The target is a YqcC family protein from Motilimonas, or possibly one domain of it: MSQALSLLTLLAQLKQSMQQAQLWQADIPSDEALSSQAPFCVDTLTFAQWLQFVFHPKLSLMAEQQMPLPSKIEVLPMAEEAFKAEAKPTADVIRIIAKIDTLLTQGAQS

The starting design is a minibinder of 70 residues: MSPLEEAVETFRFLAYNFGDGDPERLEEYLREVRDYLLFERRGRSYEYRGNRRLARWFRAFFEREERRRR

In silico complex, binder last:
């Protein structure tokens, strides 16, 4: 299975796990919030919103368009820290993020 | 490369790949977070005026890199 196809599978699982945890929202943040100039929209978005509206769509597009995928991605430490205060169950979301990190890091080693 | 330098590079790479922010502002955020953690590690005070969530996220990368030390 190609790295791109594997990534798309994991991204679908990321969305599903976020939906099951009620972290995948129906409302779209304002254009202003999405246009934040701070890293990760840290001043305007929650981490879950960043995953749903920035991370997931950008990786999906890269994989679908066969663009070079990011190498040496490590989102897991940020996700673990960001979800410490989250009352909703995040274990499955974090597990899928770890798999994405592994997939992209292994591809970078070639 | 030191754990701090590795954490900066990982954070920069993520922010550049997934952000539409001004690169100059991104580097300013990274410099402030790096300097804060550098002084804190040395037991020195630093008046950090940046986003506290960002600093906590960056610290998570730094601690991860420290755990990887050989």

The site on the target combines hydrophobic helical residues, including Trp50, Phe55, Leu59 and Met78, with two loops, one from Ser36 through Phe40 to Val42 and the other from Pro70 to Glu74. The binder meets it with three helices and their connecting loops. Every structure and binding outcome described here is a computational prediction, not a measurement. Each round mutates the baseline, the best design so far, and is compared with it.

Round 1 changes binder aspartate 20 to asparagine and glycine 21 to valine. Both lie in the loop after helix 1, where Asp20 has no consistent partner and Gly21 only grazes target Gln37. Predicted binding is stronger, and the pair enters the baseline. Asn20 hydrogen-bonds to the backbone of target Leu34 and touches Ser35, while Val21 rests against Gln37 and Pro39. The loop appears better seated, though neither mutation can be credited alone.

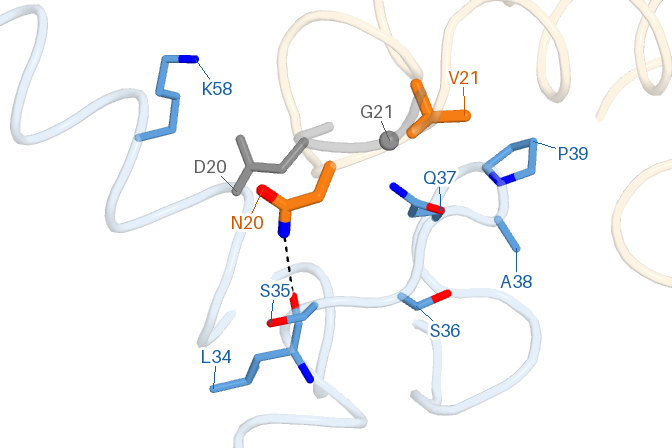
Aspartate 20 to asparagine and glycine 21 to valine near target Leu34, Ser35, Gln37 and Pro39, with old side chains gray, new ones orange and target residues blue. Dashes in these pictures mark polar contacts in a single prediction; some don't hold up in repeat predictions, and the text doesn't count them.

Round 2 changes glutamate 6 to isoleucine, at a helix 1 position that makes no lasting contact. Predicted binding is essentially unchanged, so the baseline stands. Isoleucine finds no partner either, which probably explains the indifference.

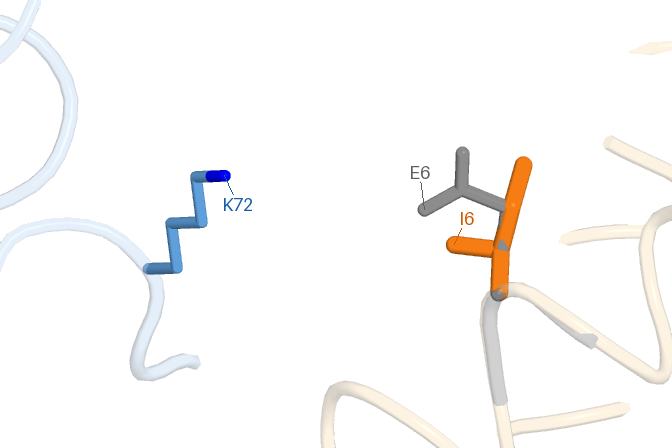
Glutamate 6 to isoleucine, shown with target Lys72.

Round 3 changes phenylalanine 13 to arginine in helix 1, replacing a ring that lies against target Pro70 and Ile73. The model finds this design more likely to bind, and Arg13 is carried forward. It lies along target Lys72 and hydrogen-bonds to its backbone, while binder Thr10 and Asn17 gain contacts with target Glu74 and Ile73. A long hydrogen-bond donor seems to suit the exposed backbone here, despite the lysine's like charge.

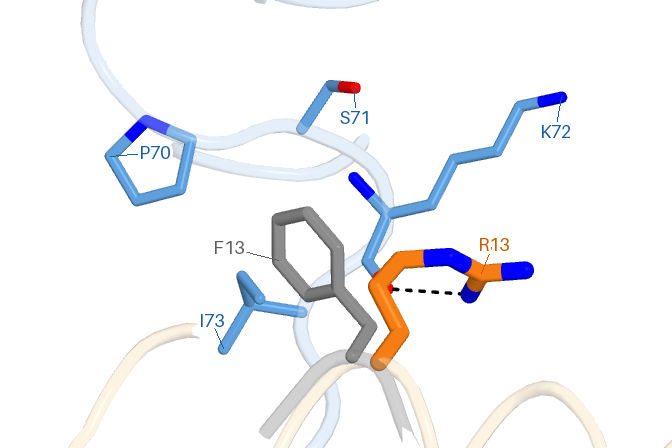
Phenylalanine 13 to arginine beside target Pro70, Ser71, Lys72 and Ile73.

Round 4 changes leucine 14 to phenylalanine. This helix 1 leucine nestles among target Phe40, Trp50, Val75 and Met78. Predicted binding is much weaker, and leucine stays. The ring keeps those partners and adds Ile73 and Glu74, but binder Thr10 and Asn17 lose their contacts. The extra bulk probably unsettles the helix, so touching more residues need not mean a better fit.

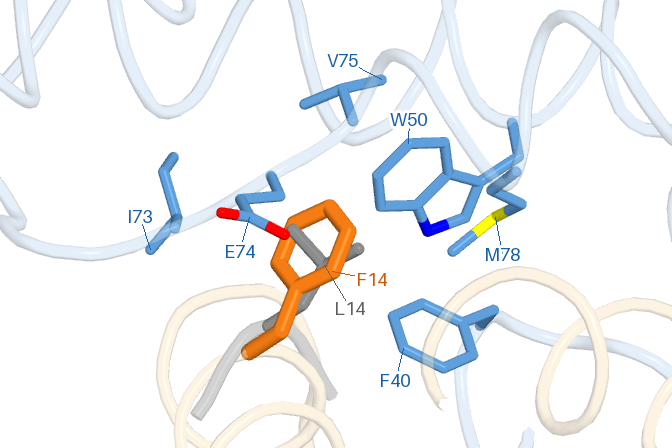
Leucine 14 to phenylalanine among target Phe40, Trp50, Val75 and Met78.

Round 5 changes valine 21 to alanine, trimming a loop side chain that now leans on target Pro39. The prediction hardly moves, and valine is retained. Ala21 touches target Gln37 instead, and binder Asn20 picks up Ser35 and the Ser36 backbone. These gains may offset the lost proline contact.

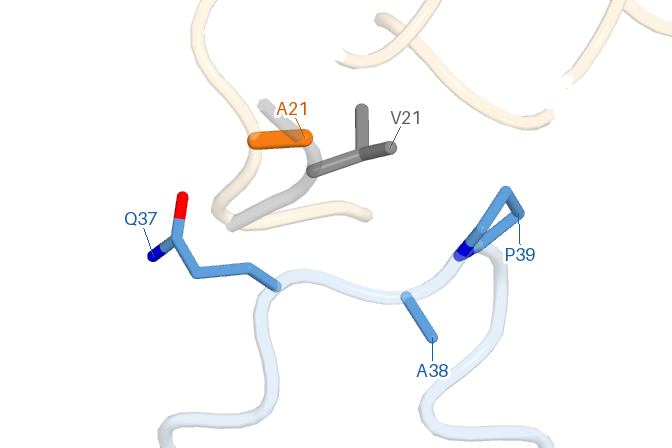
Valine 21 to alanine near target Gln37, Ala38 and Pro39.

Round 6 changes arginine 13 to aspartate and asparagine 20 to histidine. Arg13 holds the backbone of target Lys72, whereas Asn20 by now only brushes Leu34 through Gln37. The variant is less likely to bind, by the model, and is dropped. Asp13, short and unable to donate a side-chain hydrogen bond, has no steady partner, and His20 remains marginal. Losing arginine is the likelier cause, although the mutations are not separated.

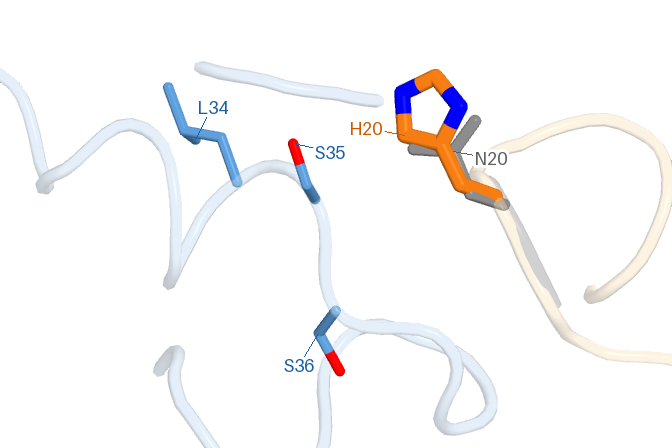
Asparagine 20 to histidine near target Leu34, Ser35 and Ser36.

Round 7 changes phenylalanine 18 to tyrosine. This loop residue is surrounded by target Trp50, Phe55, Lys58, Leu59 and Ile73, and its backbone hydrogen-bonds to Trp50. Predicted binding weakens sharply, so the baseline keeps phenylalanine. Tyr18 reaches Pro70 but loses Lys58 and the hydrogen bond. The largely hydrophobic pocket probably accommodates the added hydroxyl poorly.

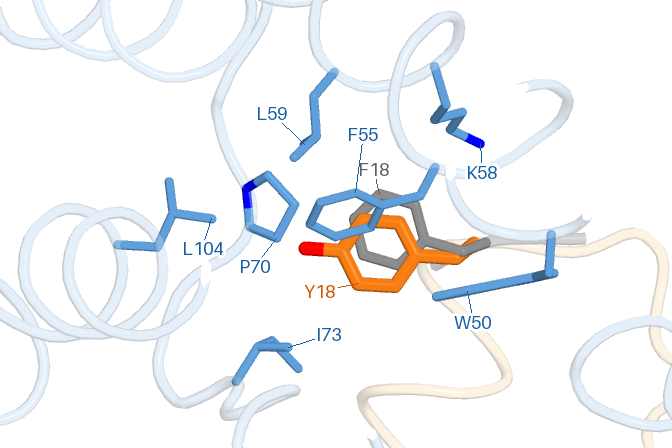
Phenylalanine 18 to tyrosine among target Trp50, Phe55, Lys58, Leu59, Pro70 and Ile73.

Round 8 changes asparagine 17 to aspartate and leucine 54 to glycine. Asn17, in helix 1, touches target Ile73 and bonds through its backbone to Lys58; Leu54, in helix 3, covers target Pro39, Phe40 and Val42. The design is far less likely to bind, by the model, and is discarded. No reliable bound arrangement emerges. A charge beside Ile73 could be responsible, as could glycine, which removes hydrophobic surface and tends to destabilize helices.

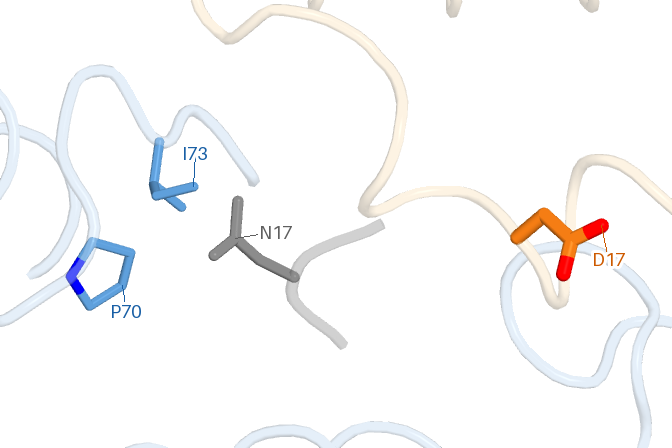
Asparagine 17 to aspartate near target Pro70 and Ile73, with the variant overlaid on the baseline's pose.

Round 9 changes alanine 15 to lysine, where helix 1 presses a methyl group against target Phe40. Predicted binding is far weaker, and alanine remains. The model cannot place this binder with confidence. Presumably a long, charged side chain has no room so close to the ring.

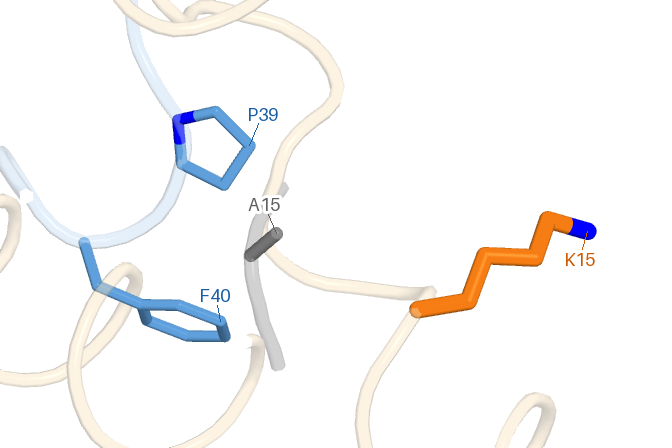
Alanine 15 to lysine beside target Pro39 and Phe40, with the variant overlaid on the baseline's pose.

Round 10 changes alanine 60 to leucine, at a helix 3 position facing target Pro77. The modelled likelihood of binding drops steeply, and the mutation is rejected. Leu60 touches both Pro77 and Glu81, but over in helix 1, Leu14 loses target Trp50 and Val75, and Asn17 loses Ile73. The larger side chain may act as a wedge that tilts the binder.

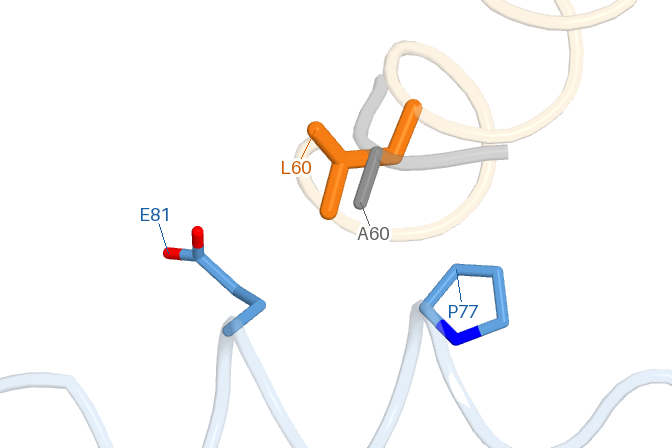
Alanine 60 to leucine beside target Pro77 and Glu81.

Round 11 changes leucine 14 to tryptophan, in the pocket formed by target Phe40, Trp50, Val75 and Met78. Predicted binding is much weaker, leaving the baseline as it is. Trp14 reaches Phe55 and Ile73 but gives up Met78, and binder Thr10, Ala15 and Asn17 each lose a contact. As with phenylalanine, the ring seems too large for the space.

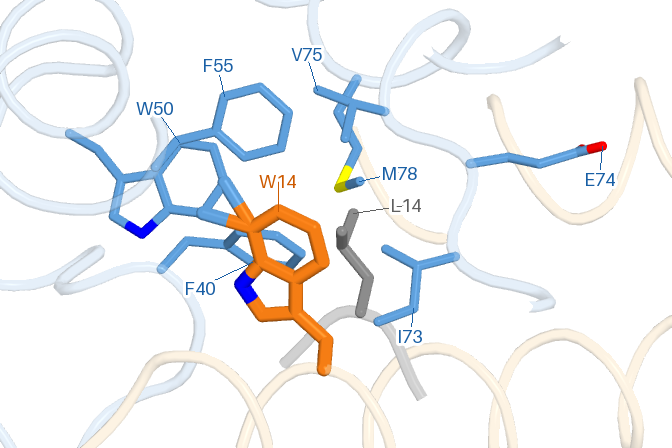
Leucine 14 to tryptophan among target Phe40, Trp50, Phe55, Ile73, Val75 and Met78.

Round 12 changes arginine 56 to lysine in helix 3, where arginine forms a salt bridge with target Glu81. The two designs are about equally likely to bind, by the model, and arginine is kept. Lys56 still touches Glu81 without the bridge, suggesting that this particular ion pair contributes little.

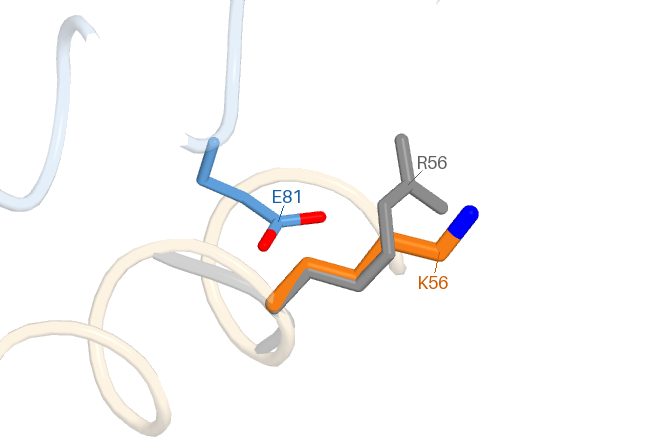
Arginine 56 to lysine beside target Glu81.

Round 13 changes aspartate 22 to proline, at a loop position whose backbone hydrogen-bonds to that of target Gln37. Predicted binding is stronger, and Pro22 joins the baseline. The hydrogen bond disappears and binder Leu26 leaves target Pro39, but Pro22 and Val21 both settle against Gln37. Proline restricts the backbone and may hold the loop in a suitable shape.

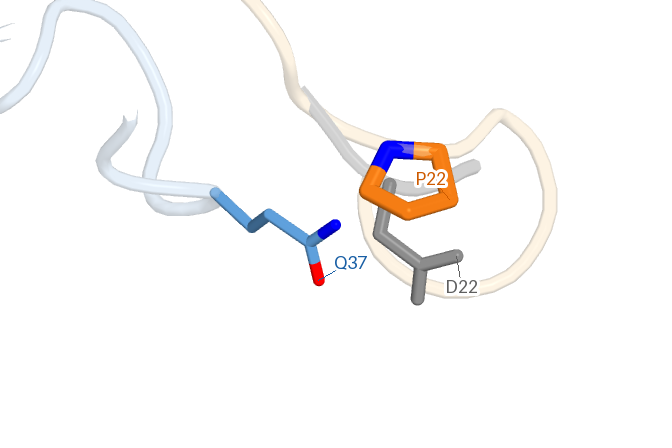
Aspartate 22 to proline beside target Gln37.

Round 14 changes tyrosine 29 to aspartate in helix 2, removing a ring that lies over target Ala38 and Pro39. Predicted binding stays about level, and tyrosine is retained. Asp29 still touches Pro39, and binder Leu54 gains target Val42. The ring is apparently dispensable.

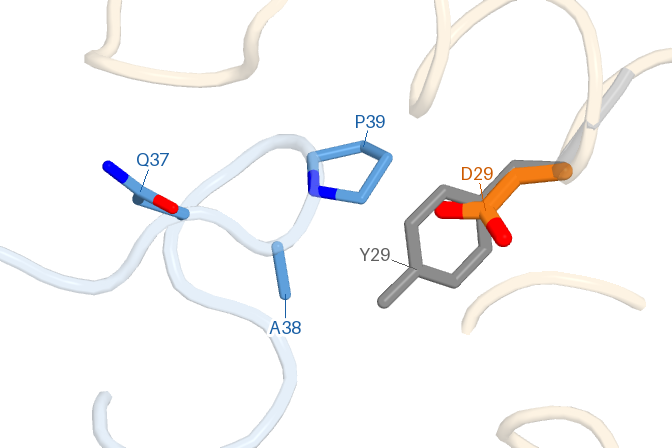
Tyrosine 29 to aspartate near target Gln37, Ala38 and Pro39.

Round 15 changes valine 21 to leucine and arginine 68 to isoleucine. Val21 contacts target Gln37 and Pro39, while Arg68, in helix 3, forms a salt bridge with target Glu74. The model rates binding as far less likely, and neither mutation is kept. The binder shifts, leaving Leu21 just within reach of target Lys58 and Ile68 without a partner. Binder Phe18 also loses Ile73 and its hydrogen bond to Trp50. Crowding in the loop, the missing salt bridge, or both could be to blame.

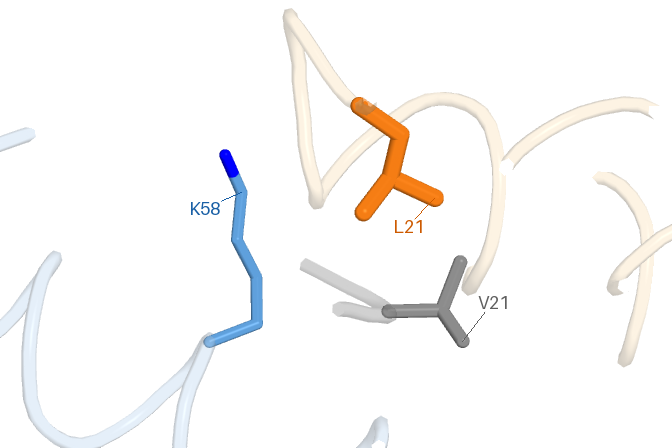
Valine 21 to leucine near target Lys58, with the old binder overlaid on the new pose.

Round 16 changes valine 21 to aspartate, again at the contact with target Gln37 and Pro39. Predicted binding is weaker, so valine stays. Asp21 keeps only Gln37, and target Trp50 loses its contact with binder Leu14 and its hydrogen bond with Phe18. Since alanine also gives up Pro39 without penalty, the charged, polar side chain is the more plausible problem.

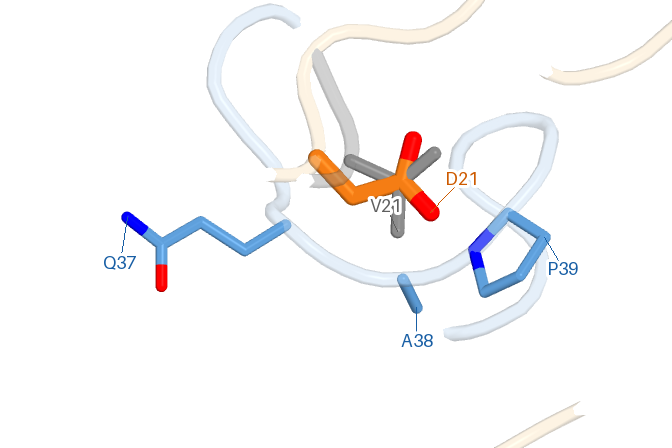
Valine 21 to aspartate near target Gln37, Ala38 and Pro39.

The best design is the baseline from round 13, which carries Arg13, Asn20, Val21 and Pro22. Its interface is modelled with confidence, and its predicted binding is much stronger than that of the start: MSPLEEAVETFRRLAYNFGNVPPERLEEYLREVRDYLLFERRGRSYEYRGNRRLARWFRAFFEREERRRR

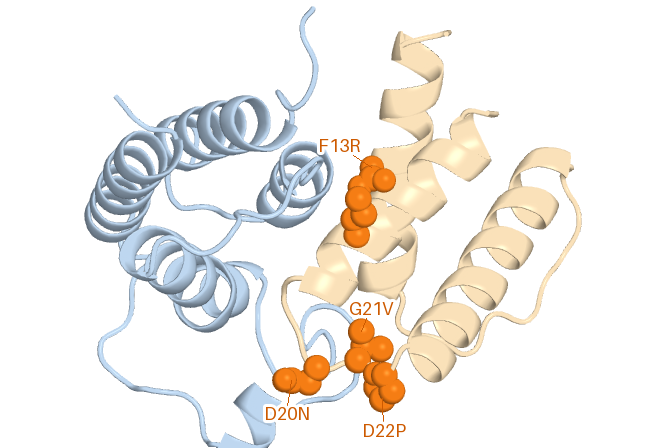
The final complex, with the target pale blue, the binder pale orange and the side chains that differ from the start as orange spheres.

For this target, the predictions favor a closely fitted hydrophobic center: leucine at binder position 14, phenylalanine at 18, and small alanines at 15 and 60, facing target Phe40 and Pro77. Binder Phe11 and Leu54 also cover Phe40, Trp57 spans Phe40 to Ala82, and Phe61 meets Pro77 and Met78, although none of these is tested alone.

Around that center, the predictions favor arginine at binder position 13 to reach the Lys72 backbone, a small nonpolar residue at 21, and proline at 22 against Gln37. Asn17, Asn20 and Arg68 are sensible to retain, on the weaker evidence of paired mutations, while positions 6, 29 and 56 tolerate the substitutions tried. The changes to avoid are aromatic rings at 14, a hydroxyl on the ring at 18, bulk at 15 or 60, and negative charge at 21 and probably at 13.